The starting design was a 126-residue nanobody set against coenzyme PQQ synthesis protein D from Paenibacillus. Residues are numbered sequentially along each chain, not by an antibody scheme.

Target sequence: MKYARNVFIQTRILNDKTYAVKNNDVYLLDEVAYKIWSLLDGERTVDEVATAIAEEYKADKETVLGDVNEFIQELKDVDFIEVV

Starting nanobody: EVQLQASGGGLVQAGGSLRLSCAASGRDIRTRNMAWFRQAPGKEREFVTAILWLLDRTSYTDSVKGRFTISRDNAKNTVYLEMNSLKPEDTAVYYCATFRSLLYPDPESPSSMDYWGQGTQVTVSS

Predicted starting complex, target first:
Amino acid sequence: MKYARNVFIQTRILNDKTYAVKNNDVYLLDEVAYKIWSLLDGERTVDEVATAIAEEYKADKETVLGDVNEFIQELKDVDFIEVV
Amino acid sequence: EVQLQASGGGLVQAGGSLRLSCAASGRDIRTRNMAWFRQAPGKEREFVTAILWLLDRTSYTDSVKGRFTISRDNAKNTVYLEMNSLKPEDTAVYYCATFRSLLYPDPESPSSMDYWGQGTQVTVSS
Repeated sequence: MKYARNVFIQTRILNDKTYAVKNNDVYLLDEVAYKIWSLLDGERTVDEVATAIAEEYKADKETVLGDVNEFIQELKDVDFIEVV
Repeated sequence: EVQLQASGGGLVQAGGSLRLSCAASGRDIRTRNMAWFRQAPGKEREFVTAILWLLDRTSYTDSVKGRFTISRDNAKNTVYLEMNSLKPEDTAVYYCATFRSLLYPDPESPSSMDYWGQGTQVTVSS
């Protein structure tokens, strides 16, 4: 399954922190969360995202895949991403 | 709903160590971010440290880096704060808190927290 970022969400980097703005709400994205968010571009499967994150952070692929799936569910719940 | 119970506070001499525990109930903490705050008399509650569920990423306020360590044990549904090399200025009531996952306004702000535990007093004598 592939997901793409909601085009109406703007991101900004302030003081080495990444913020996402949706309507009047401001959300802080952790470094890893932002990386996952950035990879959700409609071109990658969830497995491909998890592989990229696991390689970059030298983490166990199964653990990362589980975390990515949980984060994707949070992003779906607030309409940050959509199914392609 | 999450219920948090902080414990492990006490009186310790400067240079000493304490370990605080924050036991959670009502909900599994595996996918929740956990934080410790502290409040000294007459001061605002301030951020100490947090552990994010995504890859267990940790952060610390500058004044405690290298001395304090946050960790968690998902099997015991508990978060710990190991405090070493304690200083009199670490004297405060310590609160554990939880907040929604990685889409939060500011993990260092008390207003970002969903649930708070009751505090545990830490007193560091000189």

In CDR2, Trp53, Leu54 and Leu55 lay against the target's helices, while Arg57 formed salt bridges with target Asp30 and Glu31. Arg30 of CDR1 paired with target Asp67 and Glu70. CDR3 reached target Phe71 and the strand carrying Tyr27 and Leu28. All structures and effects described here came from computation, not from experiment.

## Trial 1: L55G

The CDR2 swap L55G ranked far worse, and no reliable complex was predicted. Leu55 had rested on target Val32 and Tyr57, with its backbone hydrogen-bonded to Asp67. Glycine removes that nonpolar surface and loosens the backbone, either of which could have unsettled the loop.

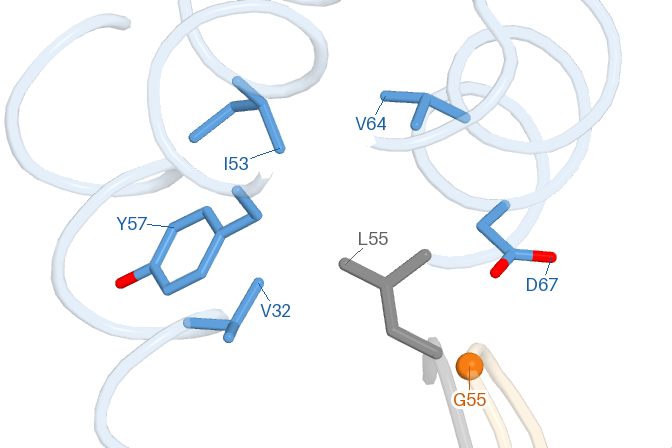
L55G overlaid on the earlier pose near target Val32, Tyr57 and Asp67, with the old side chain in gray, the new residue in orange and the target in blue. The close-ups each come from a single predicted structure, whose polar contacts are dashed; a bond that most other predictions lack is treated as absent in the text.

## Trial 2: L54Y/L103M

L54Y/L103M was predicted to be severely damaging, leaving the binding mode uncertain. Leu54 had nestled among target Val32, Ala33, Ile36 and Asp67, and Leu103 of CDR3 had touched target Tyr27. A bulky, hydroxyl-bearing ring may have fitted the Leu54 pocket poorly, but the swaps were not tested separately.

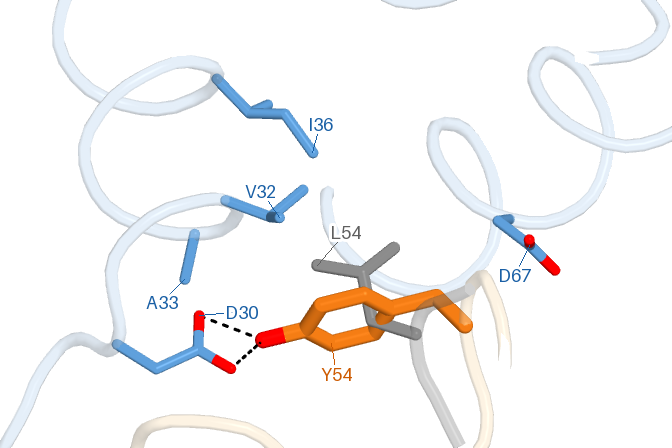
L54Y among target Val32, Ala33, Ile36 and Asp67.

## Trial 3: R57Y/L102F

Predicted binding was greatly reduced by R57Y/L102F, with no convincing placement of the nanobody. Tyrosine could not reproduce the charge pairing of Arg57 with target Asp30 and Glu31, and phenylalanine added bulk where Leu102 had met target Phe71. Either swap might have been responsible.

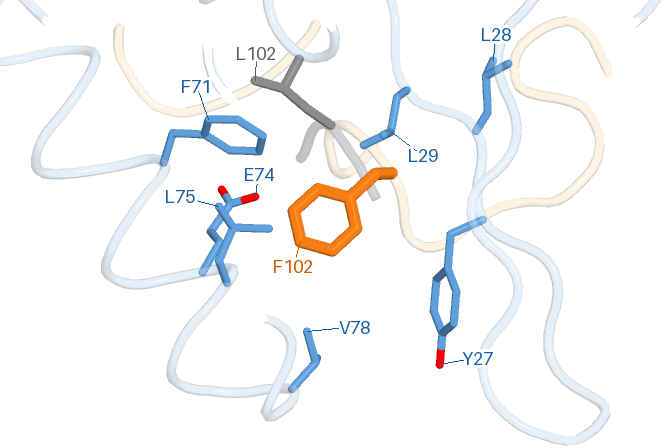
L102F near target Tyr27, Leu29, Phe71 and Leu75.

## Trial 4: R30L/L52T

R30L/L52T ranked far below the starting design and yielded no dependable structure of the complex. Leucine removed the charge with which Arg30 had engaged target Asp67 and Glu70, while threonine shortened the side chain that had leaned on target Asp30. The cost could not be divided between them.

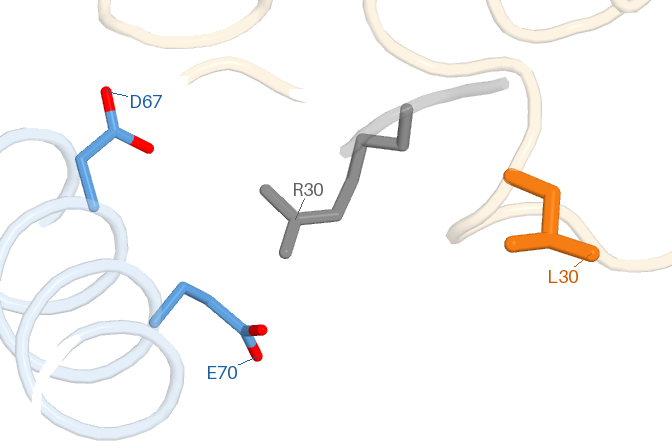
R30L overlaid on the earlier pose, beside target Asp67 and Glu70.

## Trial 5: L54G/R57S

The CDR2 pair L54G/R57S was predicted to be highly damaging, and its docking was unresolved. Glycine left nothing to fill the space by target Val32, Ala33 and Ile36, and neutral serine could not form salt bridges with target Asp30 and Glu31. Losing packing and charge together plausibly left the loop too little grip.

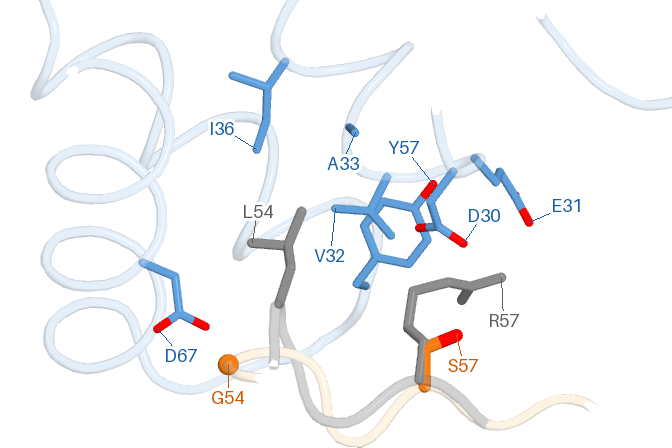
L54G/R57S overlaid on the earlier pose, near target Asp30, Glu31, Val32 and Ile36.

## Trial 6: S101K

S101K in CDR3 ranked worse, so the starting sequence remained the working design. Ser101 had only grazed target Glu74. Lysine lay against that residue but formed no salt bridge, and binder Arg57 lost its pairing with target Asp30. A positive charge near an acid was apparently not enough to help.

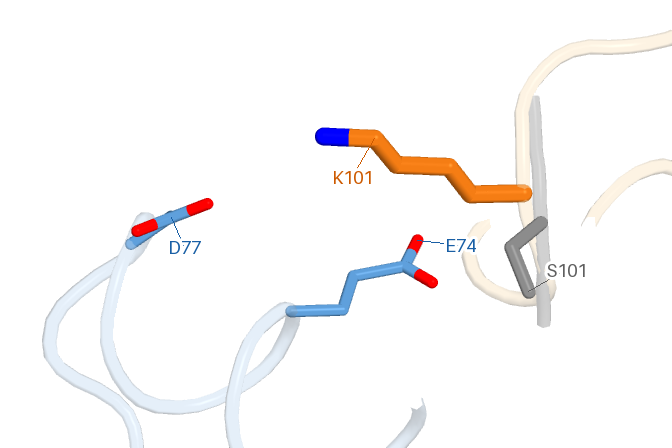
S101K near target Glu74 and Asp77.

## Trial 7: P107L

The CDR3 swap P107L was predicted to be tolerated, without real advantage, and was not kept. Pro107 had rested on target Leu28, whereas leucine found no lasting partner. Meanwhile, the backbones of binder Leu102 and Leu103 gained hydrogen bonds to target Glu74, and Leu103 reached target Leu29, perhaps offsetting the loss.

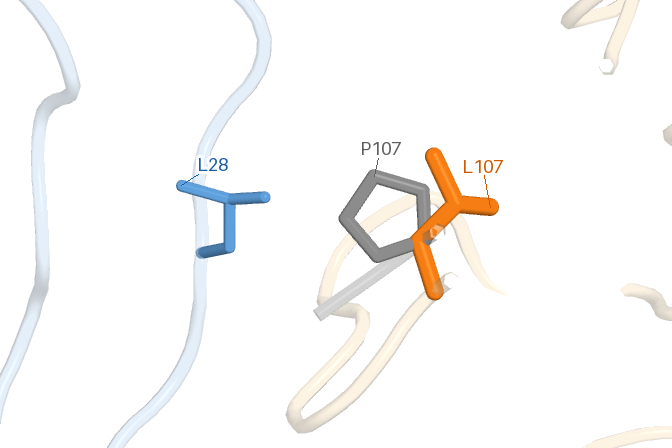
P107L beside target Leu28.

## Trial 8: L54V

With L54V, predicted binding was sharply reduced and no trustworthy pose emerged. Valine is also nonpolar, but it is shorter and branches closer to the backbone. It probably could not reach as leucine had among target Val32, Ala33 and Ile36, suggesting that this pocket demanded shape as well as hydrophobicity.

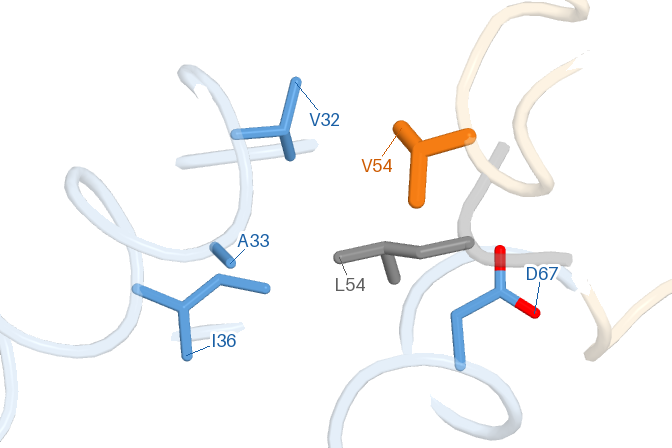
L54V among target Val32, Ala33, Ile36 and Asp67.

## Trial 9: W53K/R57I

W53K/R57I ranked much worse and had no well-defined position on the target. The broad ring of Trp53 had covered target Asp67, Glu70 and Phe71, a surface that slender lysine would struggle to match despite its complementary charge. Isoleucine also removed the charge of Arg57, so neither swap could be blamed alone.

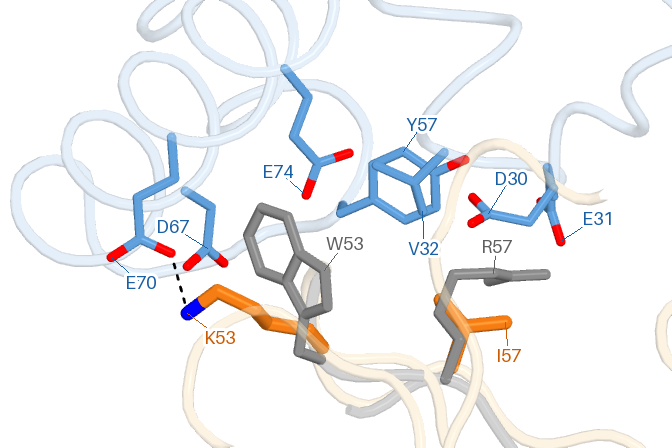
W53K/R57I near target Asp30, Glu31, Asp67 and Glu70.

## Trial 10: L103R/Y104R

L103R/Y104R in CDR3 ranked better and became the working design. Tyr104 had packed against target Leu28 and hydrogen-bonded to its backbone; Arg104 instead formed a salt bridge with target Asp25. Arg103 only brushed target Tyr27 and Leu28. Elsewhere, binder Ser101 gained a hydrogen bond to target Asp30, while binder Arg57 lost its salt bridge there and settled against target Tyr57. Added positive charge likely suited this acidic surface, although the gain belonged to the pair.

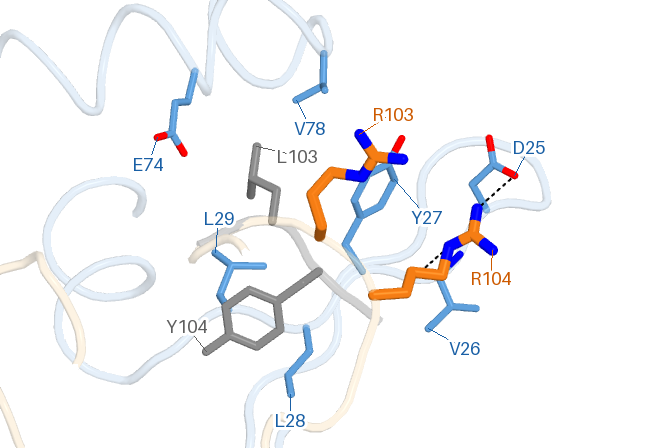
L103R/Y104R near target Asp25, Val26, Tyr27 and Leu28.

## Trial 11: L102I

Predicted binding was improved by L102I, which was carried forward. In the working design, Leu102 had touched target Leu29, Val78 and Phe80. Isoleucine retained these partners and added Tyr27, Phe71, Glu74 and Leu75, and the backbones of binder residues 101 and 102 gained hydrogen bonds to target Glu74. With the same size but different branching, isoleucine seemed to fit the hydrophobic groove between strand and helix more fully.

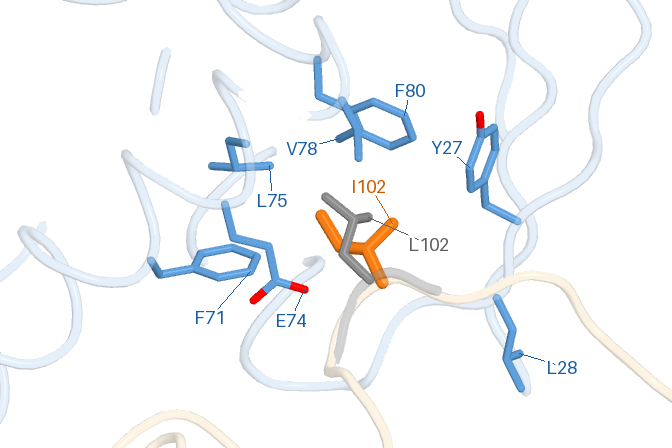
L102I among target Tyr27, Phe71, Leu75, Val78 and Phe80.

## Trial 12: I102T

I102T ranked far worse than the working design. Threonine still touched target Tyr27 and Phe71 and hydrogen-bonded to Glu74, but it lost Leu29, Leu75, Val78 and Phe80. Hydrogen bonds from binder Asn33 and the Ser101 backbone to target Asp30 also disappeared, as did that from Ser101 to Glu74. Threonine branches like isoleucine, so its smaller size and polarity were the likely liabilities.

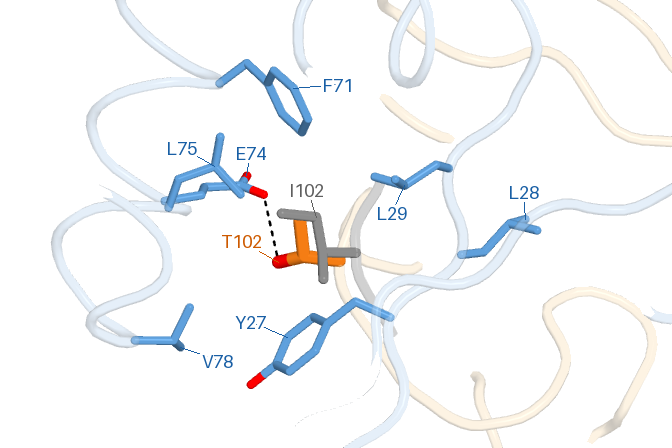
I102T among target Tyr27, Leu29, Phe71, Glu74 and Leu75.

## Trial 13: S101L/R103Q

S101L/R103Q left predicted binding essentially unchanged and was not adopted. Leu101 gave up serine's hydrogen bonds to target Asp30 but packed against Phe71 and Glu74. Arg103 had by now acquired a backbone hydrogen bond with target Leu28 and a salt bridge with Asp30; glutamine preserved the former and replaced the latter with a hydrogen bond. Binder Asn33 let go of target Asp30, and Trp53 of target Phe71. Gains and losses may have cancelled.

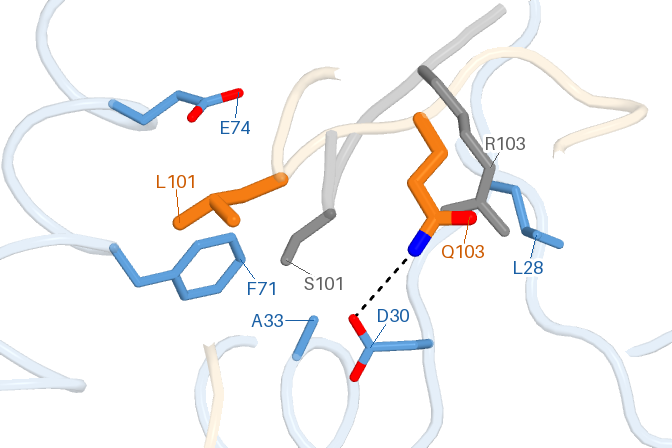
S101L/R103Q near target Leu28, Asp30, Phe71 and Glu74.

## Trial 14: L54F

L54F was predicted to be strongly damaging. Phenylalanine stayed against target Val32 and Asp67 but left Ala33, Ile36 and Phe71 for Ile53, Tyr57 and Val64. Binder Asn33 and Leu52 lost contact with target Asp30, and Trp53 with target Glu70. The ring was presumably too large for leucine's pocket and displaced its neighbours.

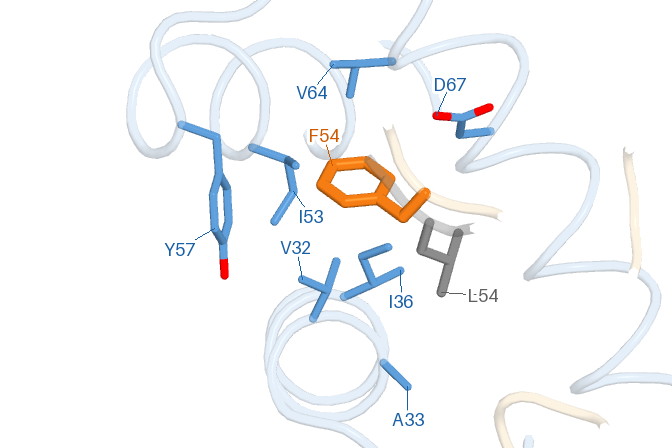
L54F among target Val32, Ala33, Ile36, Ile53, Tyr57 and Val64.

## Trial 15: S101A

S101A was predicted to be advantageous and joined the working design. Alanine kept the backbone hydrogen bond with target Asp30, but lost serine's side-chain bond to that residue and its backbone bond to target Glu74. Binder Arg57 also slipped off target Val32. These losses did not explain the improvement, although a methyl group may be easier to bury than a hydroxyl.

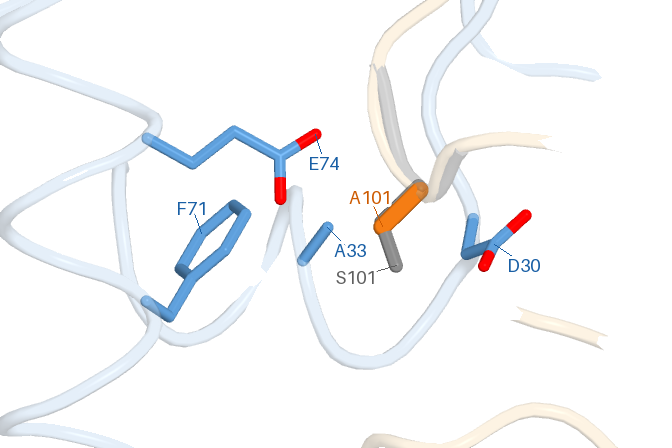
S101A near target Asp30, Ala33, Phe71 and Glu74.

## Trial 16: R104G

R104G ranked much worse and was discarded. Arg104 had lain along target Tyr27, paired with Asp25 and hydrogen-bonded to the Val26 backbone, whereas glycine scarcely met the strand. Binder Pro107 regained target Leu28, but Asn33 and Ala101 lost their hydrogen bonds to target Asp30, and Leu55 drew away from target Val64. The arginine thus appeared to steady the interface well beyond its own contacts.

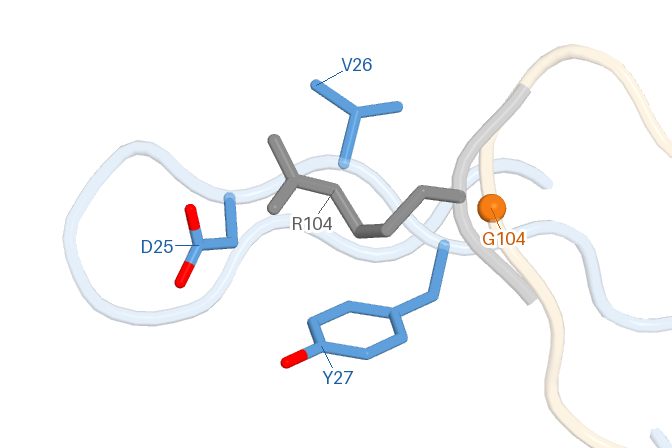
R104G near target Asp25, Val26 and Tyr27.

## The final design and the target's preferences

The best design carried S101A/L102I/L103R/Y104R, all in CDR3. It ranked far better than the starting nanobody, and its interface was predicted with confidence.

Final nanobody: EVQLQASGGGLVQAGGSLRLSCAASGRDIRTRNMAWFRQAPGKEREFVTAILWLLDRTSYTDSVKGRFTISRDNAKNTVYLEMNSLKPEDTAVYYCATFRAIRRPDPESPSSMDYWGQGTQVTVSS

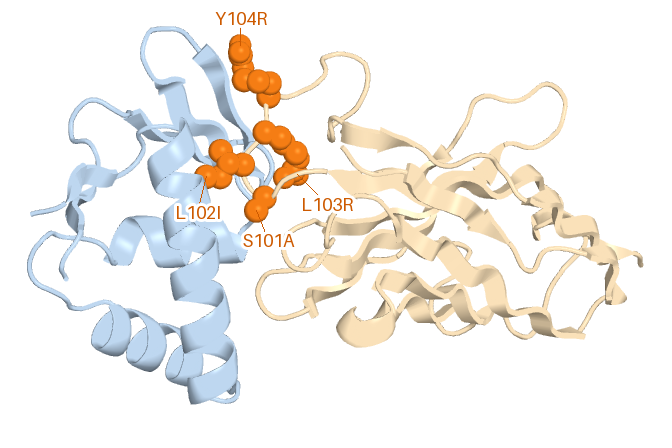
The final complex, with the target in pale blue, the nanobody in pale orange and the changed side chains as orange spheres.

The predictions favored closely fitted aliphatic side chains at two hydrophobic sites. Binder position 54 called for leucine against target Val32, Ala33, Ile36 and Phe71, flanked by Leu55 and by Trp53, which was replaced only in a pair. Position 102 did best with isoleucine in the groove lined by target Tyr27, Leu29, Phe71, Leu75, Val78 and Phe80.

Around these sites, the models favored arginines facing the target's acids, most clearly Arg104 at Asp25. Binder Arg57, Arg100 and Arg103 paired with target Glu31, Glu74 and Asp30, respectively, though none was tested alone in that role. Alanine was preferred over serine at position 101, and the backbones of binder residues 101 and 103 hydrogen-bonded with target Asp30 and Leu28. The predictions argued against shorter or aromatic side chains at binder position 54, a small polar one at 102, lysine at 101, and glycine at 55 or 104.